# Mutating a minibinder against a chemoreceptor zinc-binding domain

The target was a bacterial chemoreceptor zinc-binding domain-containing protein.

Target sequence: MIMDLTSAVGKHAEWKTKFRSAITKKEEMDAATIAKDNCCELGKWLHGEAKAQFGALTSYKECIQKHAAFHTEAAKVAAAINAKKFTEAEAMLGNGTGYTKVSGEVGVAIMHLKKEAGL

Starting binder sequence: MSREDREEILRLVEEAYKFLVGGGSAERFVELNNRLFNKFTAVEVLSGLIEAARKYGWPLELVILFYHLMKHFVPEEELEDFKELFKKFLQ

Backbone model:
Amino acid sequence: MIMDLTSAVGKHAEWKTKFRSAITKKEEMDAATIAKDNCCELGKWLHGEAKAQFGALTSYKECIQKHAAFHTEAAKVAAAINAKKFTEAEAMLGNGTGYTKVSGEVGVAIMHLKKEAGL
Amino acid sequence: MSREDREEILRLVEEAYKFLVGGGSAERFVELNNRLFNKFTAVEVLSGLIEAARKYGWPLELVILFYHLMKHFVPEEELEDFKELFKKFLQ
């Protein structure tokens, strides 16, 4: 299956909407699964088909690293929500935070992989 | 929006675009987007992207990629208006 990496950039940018919804509804999130870099659509592709086809590319290795870092930061937001620290969770989604920095970095890493892999 | 603001947005968007075509650094791209969305509304920034894309004839595929990259920097409360403007542009 051909992965739409442009769409994947957009989908990772929209995690903040999922966190905002959980904050508003005061709902728990599965922080342990969110922490895993192999459970989302992009993560399944990266650890499956993409590894076989593109695993030697420098951009693939960077994308794996930045994608894992994104899920680590996302799990921190989920953990704050689960601890009912909603004001702190909102602050974590703000500009200049670890979450927003790594969010931008994973977007760039996906773009680099798209370019180098010719996708 | 003032003429000065519009011109500043265009300068920063044009500089950030260099990253999409193989120029500049990832760190500079992130810095420029943070500056844009910290100083201007998301709709103002996207309007600048659309204006620059039309002025310079940027390939649609790169404009769409730039849009998706920008979403990482858009404040959550502005994201729906941002997406709606881009949807209208694609019509």

All structures and binding effects described here were predicted by computation, and none was measured.

## F19Y

Against the target, the F19Y form was predicted to perform far worse than the running best, the starting design. In binder helix 1, F19 had rested against target V108, M111 and H112, whereas tyrosine made only a backbone hydrogen bond to H112. The added hydroxyl may have suited this largely nonpolar patch poorly. The mutation was dropped.

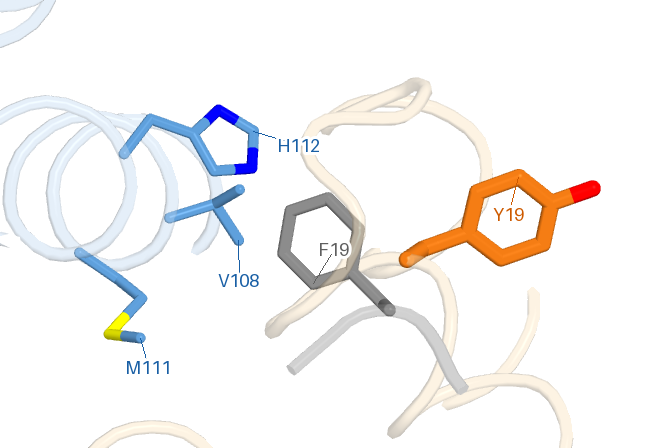
F19Y beside target V108, M111 and H112, with the old side chain gray, the new one orange and target residues blue. The close-ups each come from a single predicted structure, whose polar contacts are dashed; the discussion ignores those that don't recur across predictions.

## G22W/H68W

With G22W/H68W, the modelled association deteriorated sharply. Binder G22 in helix 1 had grazed target K115, and H68 in helix 4 had lain against target T6, V9 and G10. The candidate could not be placed reliably. Crowding was plausible, but neither tryptophan could be blamed individually, and neither was kept.

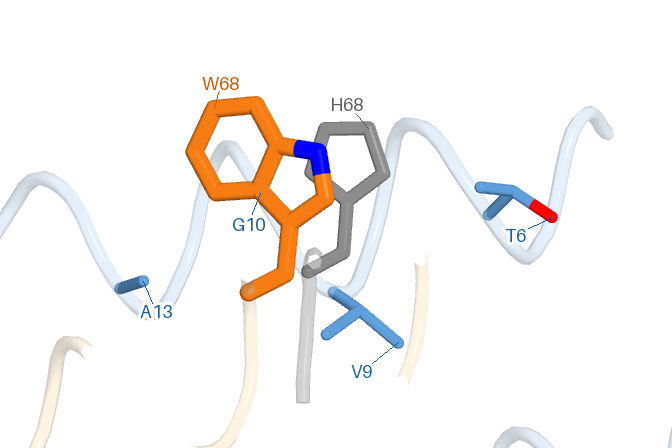
H68W with target T6, V9, G10 and A13.

## I64F/K71G

I64F/K71G gave what was predicted to be a much poorer binder than the running best. In helix 4, I64 had only brushed target T6, while K71 had touched target G10, formed a salt bridge with E14 and made a backbone hydrogen bond to K16. No dependable binding geometry emerged. Lost charge, a helix loosened by glycine or the added bulk could each have contributed.

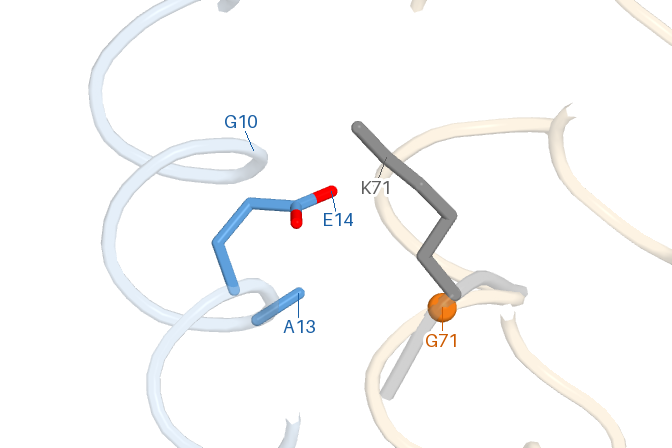
K71G near target G10, A13 and E14.

## H72G

The H72G form was computed to perform worse than the running best. From helix 4, the histidine had nestled among target H12, A13, S103, G104 and G107, hydrogen bonding to S103 and to the backbones of V9 and S103. Glycine retained only a backbone hydrogen bond to target K16, and the binder shifted, suggesting that this hollow needed a side chain.

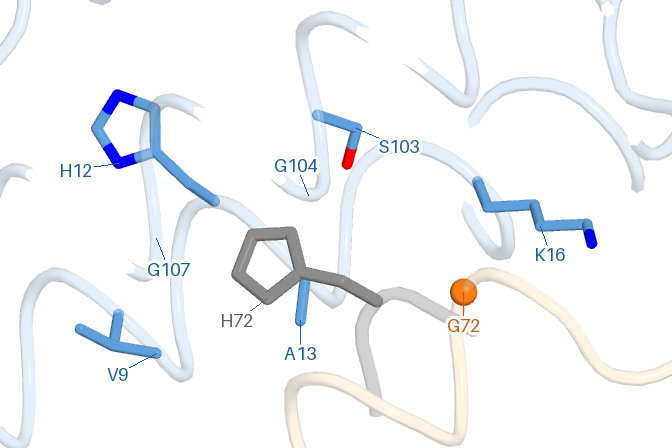
H72G among target V9, H12, A13, K16, S103, G104 and G107.

## F73Y

With F73Y, the predicted association weakened greatly. Binder F73 in helix 4 had covered target G104, where the lack of a side chain lets a ring approach closely. Tyrosine lay against target N95 instead, and neighbouring binder H72 lost its contacts with target V9 and H12. The hydroxyl may have disturbed the local fit, and phenylalanine stayed.

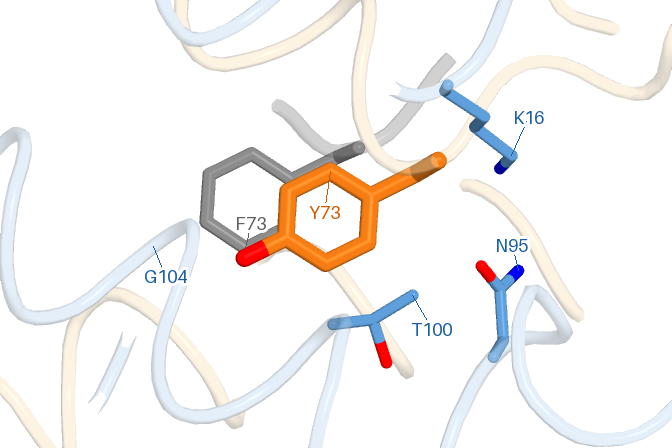
F73Y with target K16, N95, T100 and G104.

## F73W/L79M

F73W/L79M made for a poorer predicted binder than the running best. Tryptophan kept contact with target G104 and also reached N95 and T100, but in helix 5 methionine gave up the leucine's packing against target K16. Binder H72 again parted from target V9 and H12. The ring's wider reach apparently did not offset these losses, though the mutations could not be judged separately.

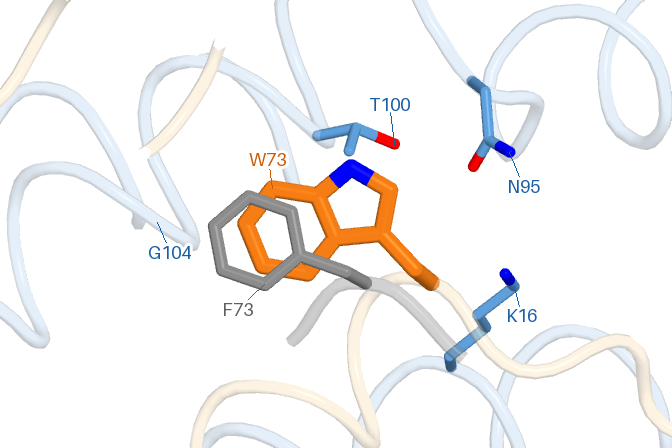
F73W beside target K16, N95, T100 and G104.

## H72E/E76P

Against the target, the H72E/E76P form performed worse in prediction than the running best, still the starting design. Glutamate at 72 kept contacts with target A13, K16 and S103 but covered less of the hollow. In helix 5, proline still touched target R20, without the former salt bridge or the packing on K16. The binder shifted, and either mutation might have been responsible.

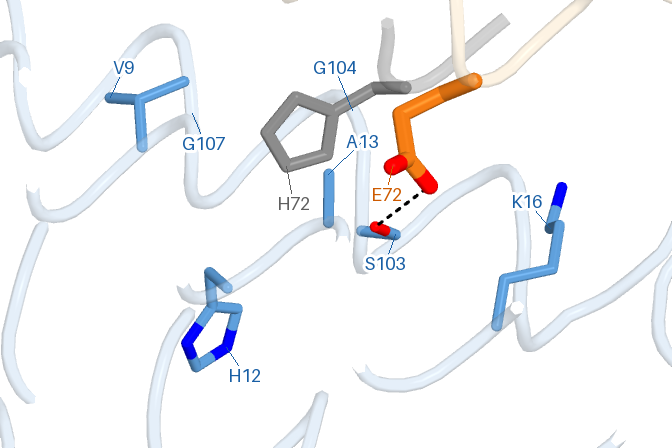
H72E among target V9, H12, A13, K16 and S103.

## H72Q/V74Q

With H72Q/V74Q, the computed association deteriorated. Q72 preserved a hydrogen bond to target S103 but lost the ring's contacts with V9, H12, G104 and G107. In the adjoining binder loop, Q74 merely skimmed target K16, where valine had made a backbone hydrogen bond. The binder moved, and the surviving bond to S103 seemed insufficient to hold it in place.

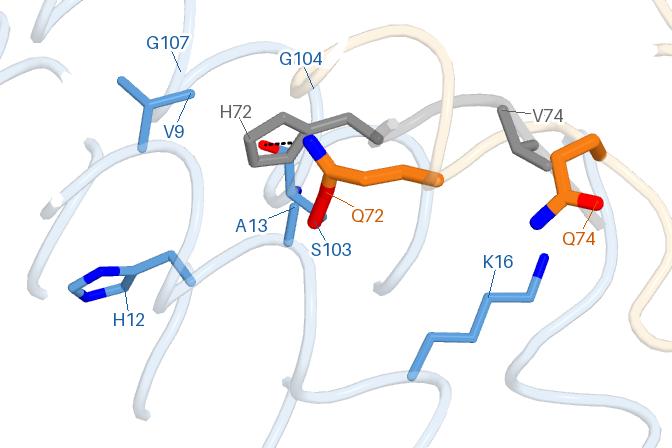
H72Q/V74Q with target V9, H12, A13, K16 and S103.

## K71L/K83Q

K71L/K83Q was expected to yield a poorer binder than the running best. Both lysines, in helices 4 and 5, had formed salt bridges with target E14. Leucine made only glancing contact with target G10, A13 and K16, and glutamine found no steady partner. Leaving the acidic E14 without either positive charge was a likely cause.

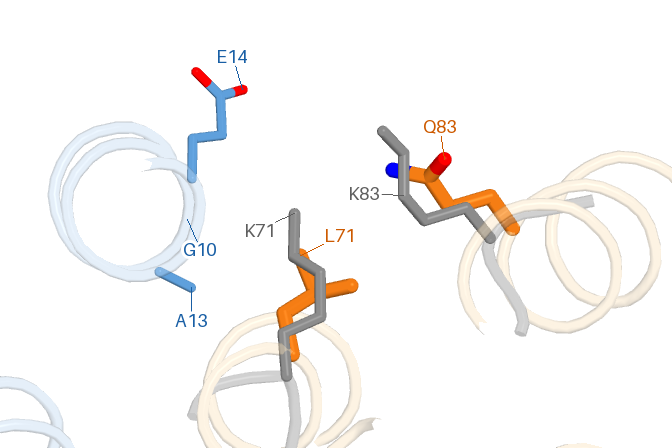
K71L/K83Q near target G10, A13 and E14.

## K71N

The K71N form was predicted to perform far worse than the running best, and its position on the target was uncertain. Asparagine is short, neutral and less comfortable in helices, and it could not replace the salt bridge to target E14. This single mutation isolated the value of K71, without distinguishing charge from helix stability.

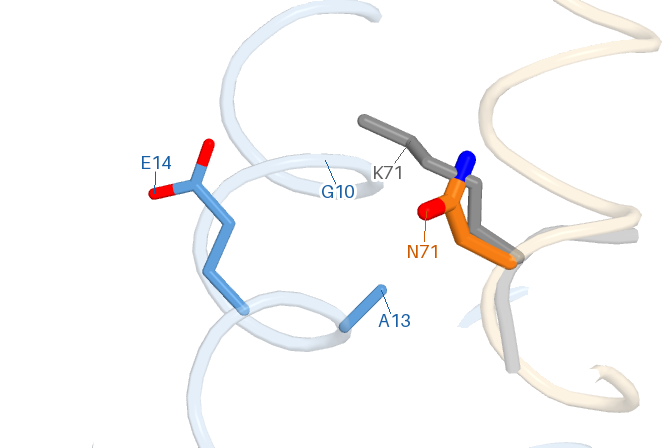
K71N beside target G10, A13 and E14.

## H72Y

With H72Y, the modelled association fell away steeply. Tyrosine still lay against target H12, A13 and S103 and made new hydrogen bonds to the backbones of H12 and A13. However, the binder shifted, separating F73 from target G104 and E76 from target K16. The larger ring seemed to gain its bonds at its neighbours' expense.

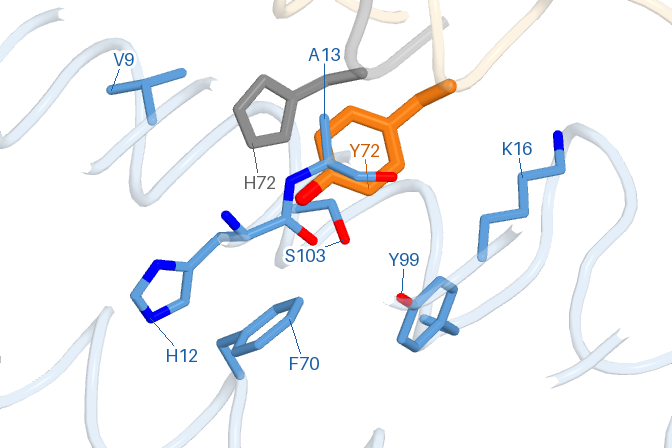
H72Y among target H12, A13, K16, F70, Y99 and S103.

## H72L/L79R

H72L/L79R produced a much poorer predicted binder than the running best, with no trustworthy placement. Leucine could not supply the histidine's side-chain hydrogen bonds, while arginine put a positive charge where binder L79 had met target K16. Poor fit and charge repulsion were both possible, and the pair was discarded.

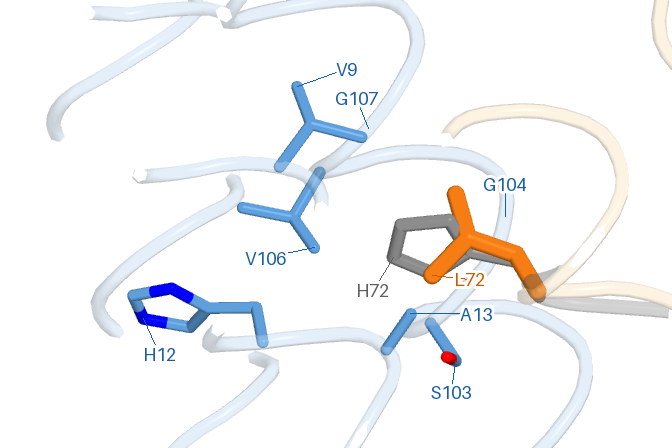
H72L with target V9, H12, A13, S103, V106 and G107.

## H72K

Against the target, the H72K form was computed to fare far worse than the running best. No reliable complex was obtained, so the new contacts were unknown. A long, flexible cation may have been costly to enclose in the histidine's hollow, close to the positive target K16.

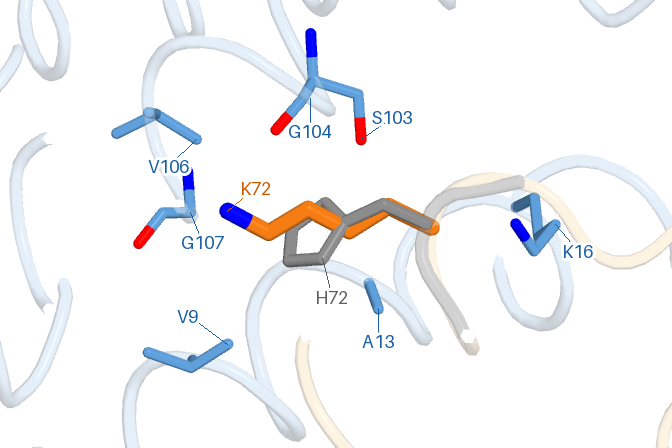
H72K, laid onto the earlier design's pose, with target V9, A13, K16, S103 and G107.

## H68Y/K83S

With H68Y/K83S, the predicted association seemed to hold. Tyrosine covered target T6, V9 and G10 as histidine had. Serine gave up the salt bridge to target E14, and binder E76 lost its own to target R20. K83 thus appeared more dispensable than K71, unless tyrosine masked a loss. The starting design remained the running best.

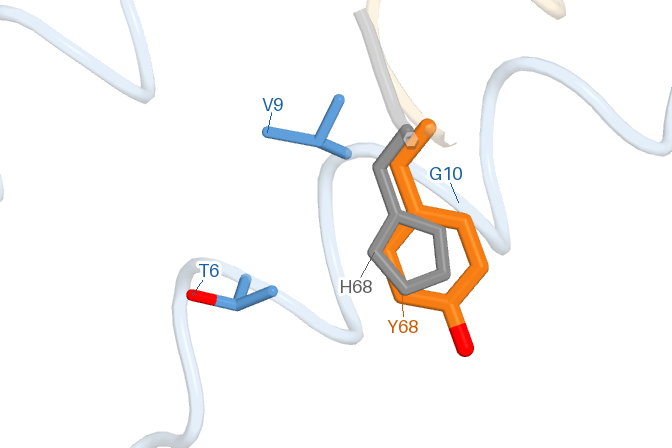
H68Y beside target T6, V9 and G10.

## H72E

H72E alone was predicted to give a poorer binder than the running best. Glutamate touched target A13 and S103 and hydrogen bonded to the latter, but the binder shifted and its K71 lost the salt bridge to target E14. The mutation was therefore unfavorable even without E76P, perhaps because a carboxylate fitted the hollow poorly.

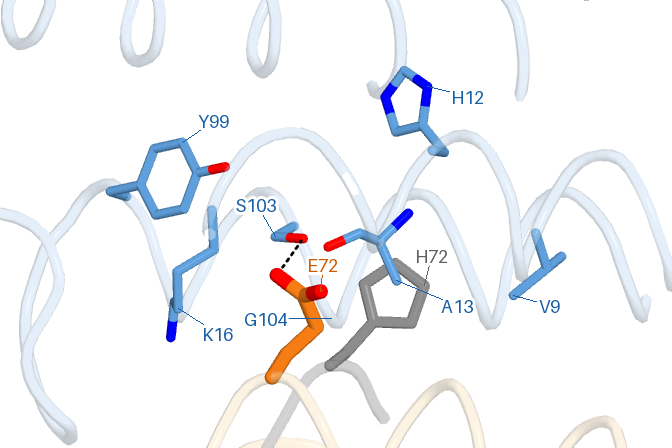
H72E among target H12, A13, K16, Y99 and S103.

## H68Q

The H68Q form was predicted to perform far better than the running best, and replaced it. Glutamine kept contact with target V9 and G10 while releasing T6. Binder L20, A26 and K71 gained packing against target M111, V108 and A13, respectively. A flexible amide may have let the helices settle more readily than a ring did. Similar gains had accompanied poorer candidates, however, so the contacts did not fully explain the result.

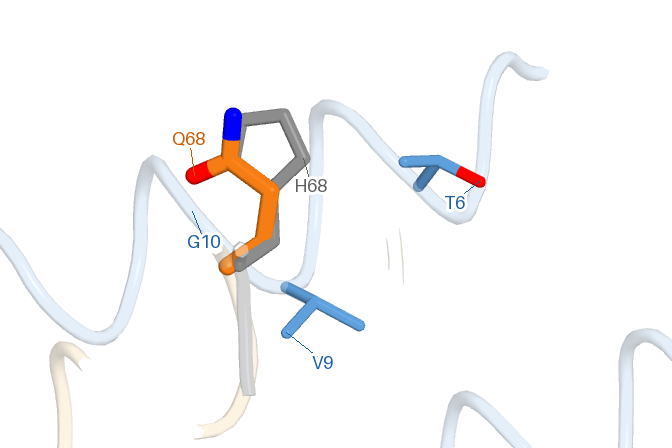
H68Q with target T6, V9 and G10.

## L65I/H72I

With L65I/H72I added to H68Q, the modelled association improved, and both mutations were kept. In helix 4, I65 added target V9 to the leucine's contacts with T6 and M111. I72 gave up the histidine's side-chain hydrogen bonds, lay against target A13, T100 and S103, and retained the backbone bond to K16. Binder Q68 withdrew from target V9 and G10. Compact, branched nonpolar side chains may have repaid the lost bonds, but neither isoleucine was tested alone.

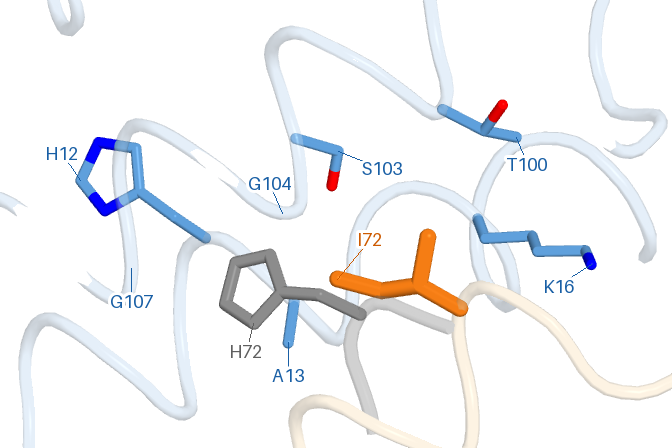
H72I among target H12, A13, K16, T100 and S103.

## L65I/H68Q/H72I and the target's preferences

The best design overall carried L65I/H68Q/H72I. It was predicted to bind far better than the start, with a confidently modelled interface.

Final binder sequence: MSREDREEILRLVEEAYKFLVGGGSAERFVELNNRLFNKFTAVEVLSGLIEAARKYGWPLELVIIFYQLMKIFVPEEELEDFKELFKKFLQ

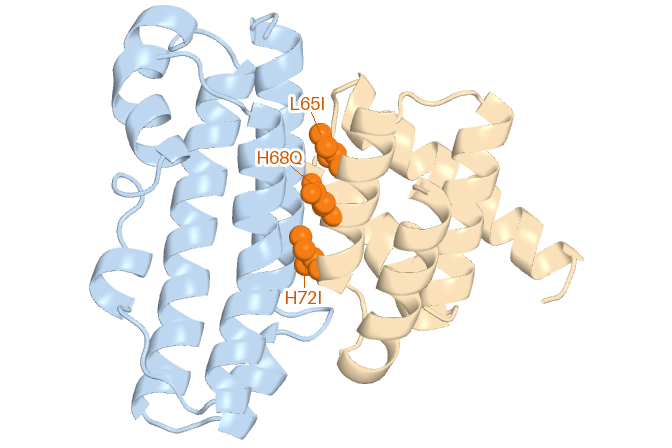
The whole final complex, with the target pale blue, the binder pale orange and the side chains that differ from the start as orange spheres.

The predictions favored a largely nonpolar centre. In binder helix 4, I65 and L69 met target V9, while I72 sat against target A13, T100 and S103. Binder L20, A26, F29 and V30 together covered target G104, E105, V108 and M111. Around them, binder K71, E76 and E27 formed salt bridges with target E14, R20 and K66, respectively, although E27 also lay near the like charges of target E62 and E105.

The clearest predicted preferences in the binder were glutamine at 68, lysine at 71, and phenylalanine over tyrosine at 19 and 73. Contacts explained the last only partly, since both phenylalanines ended with partners resembling those of the tyrosines. Position 72 did best with histidine, or with isoleucine alongside I65 and Q68. The predictions argued against glycine, tyrosine or a charged residue at 72, against adding a hydroxyl at 19 or 73, and against giving up the lysine at 71 that faced target E14.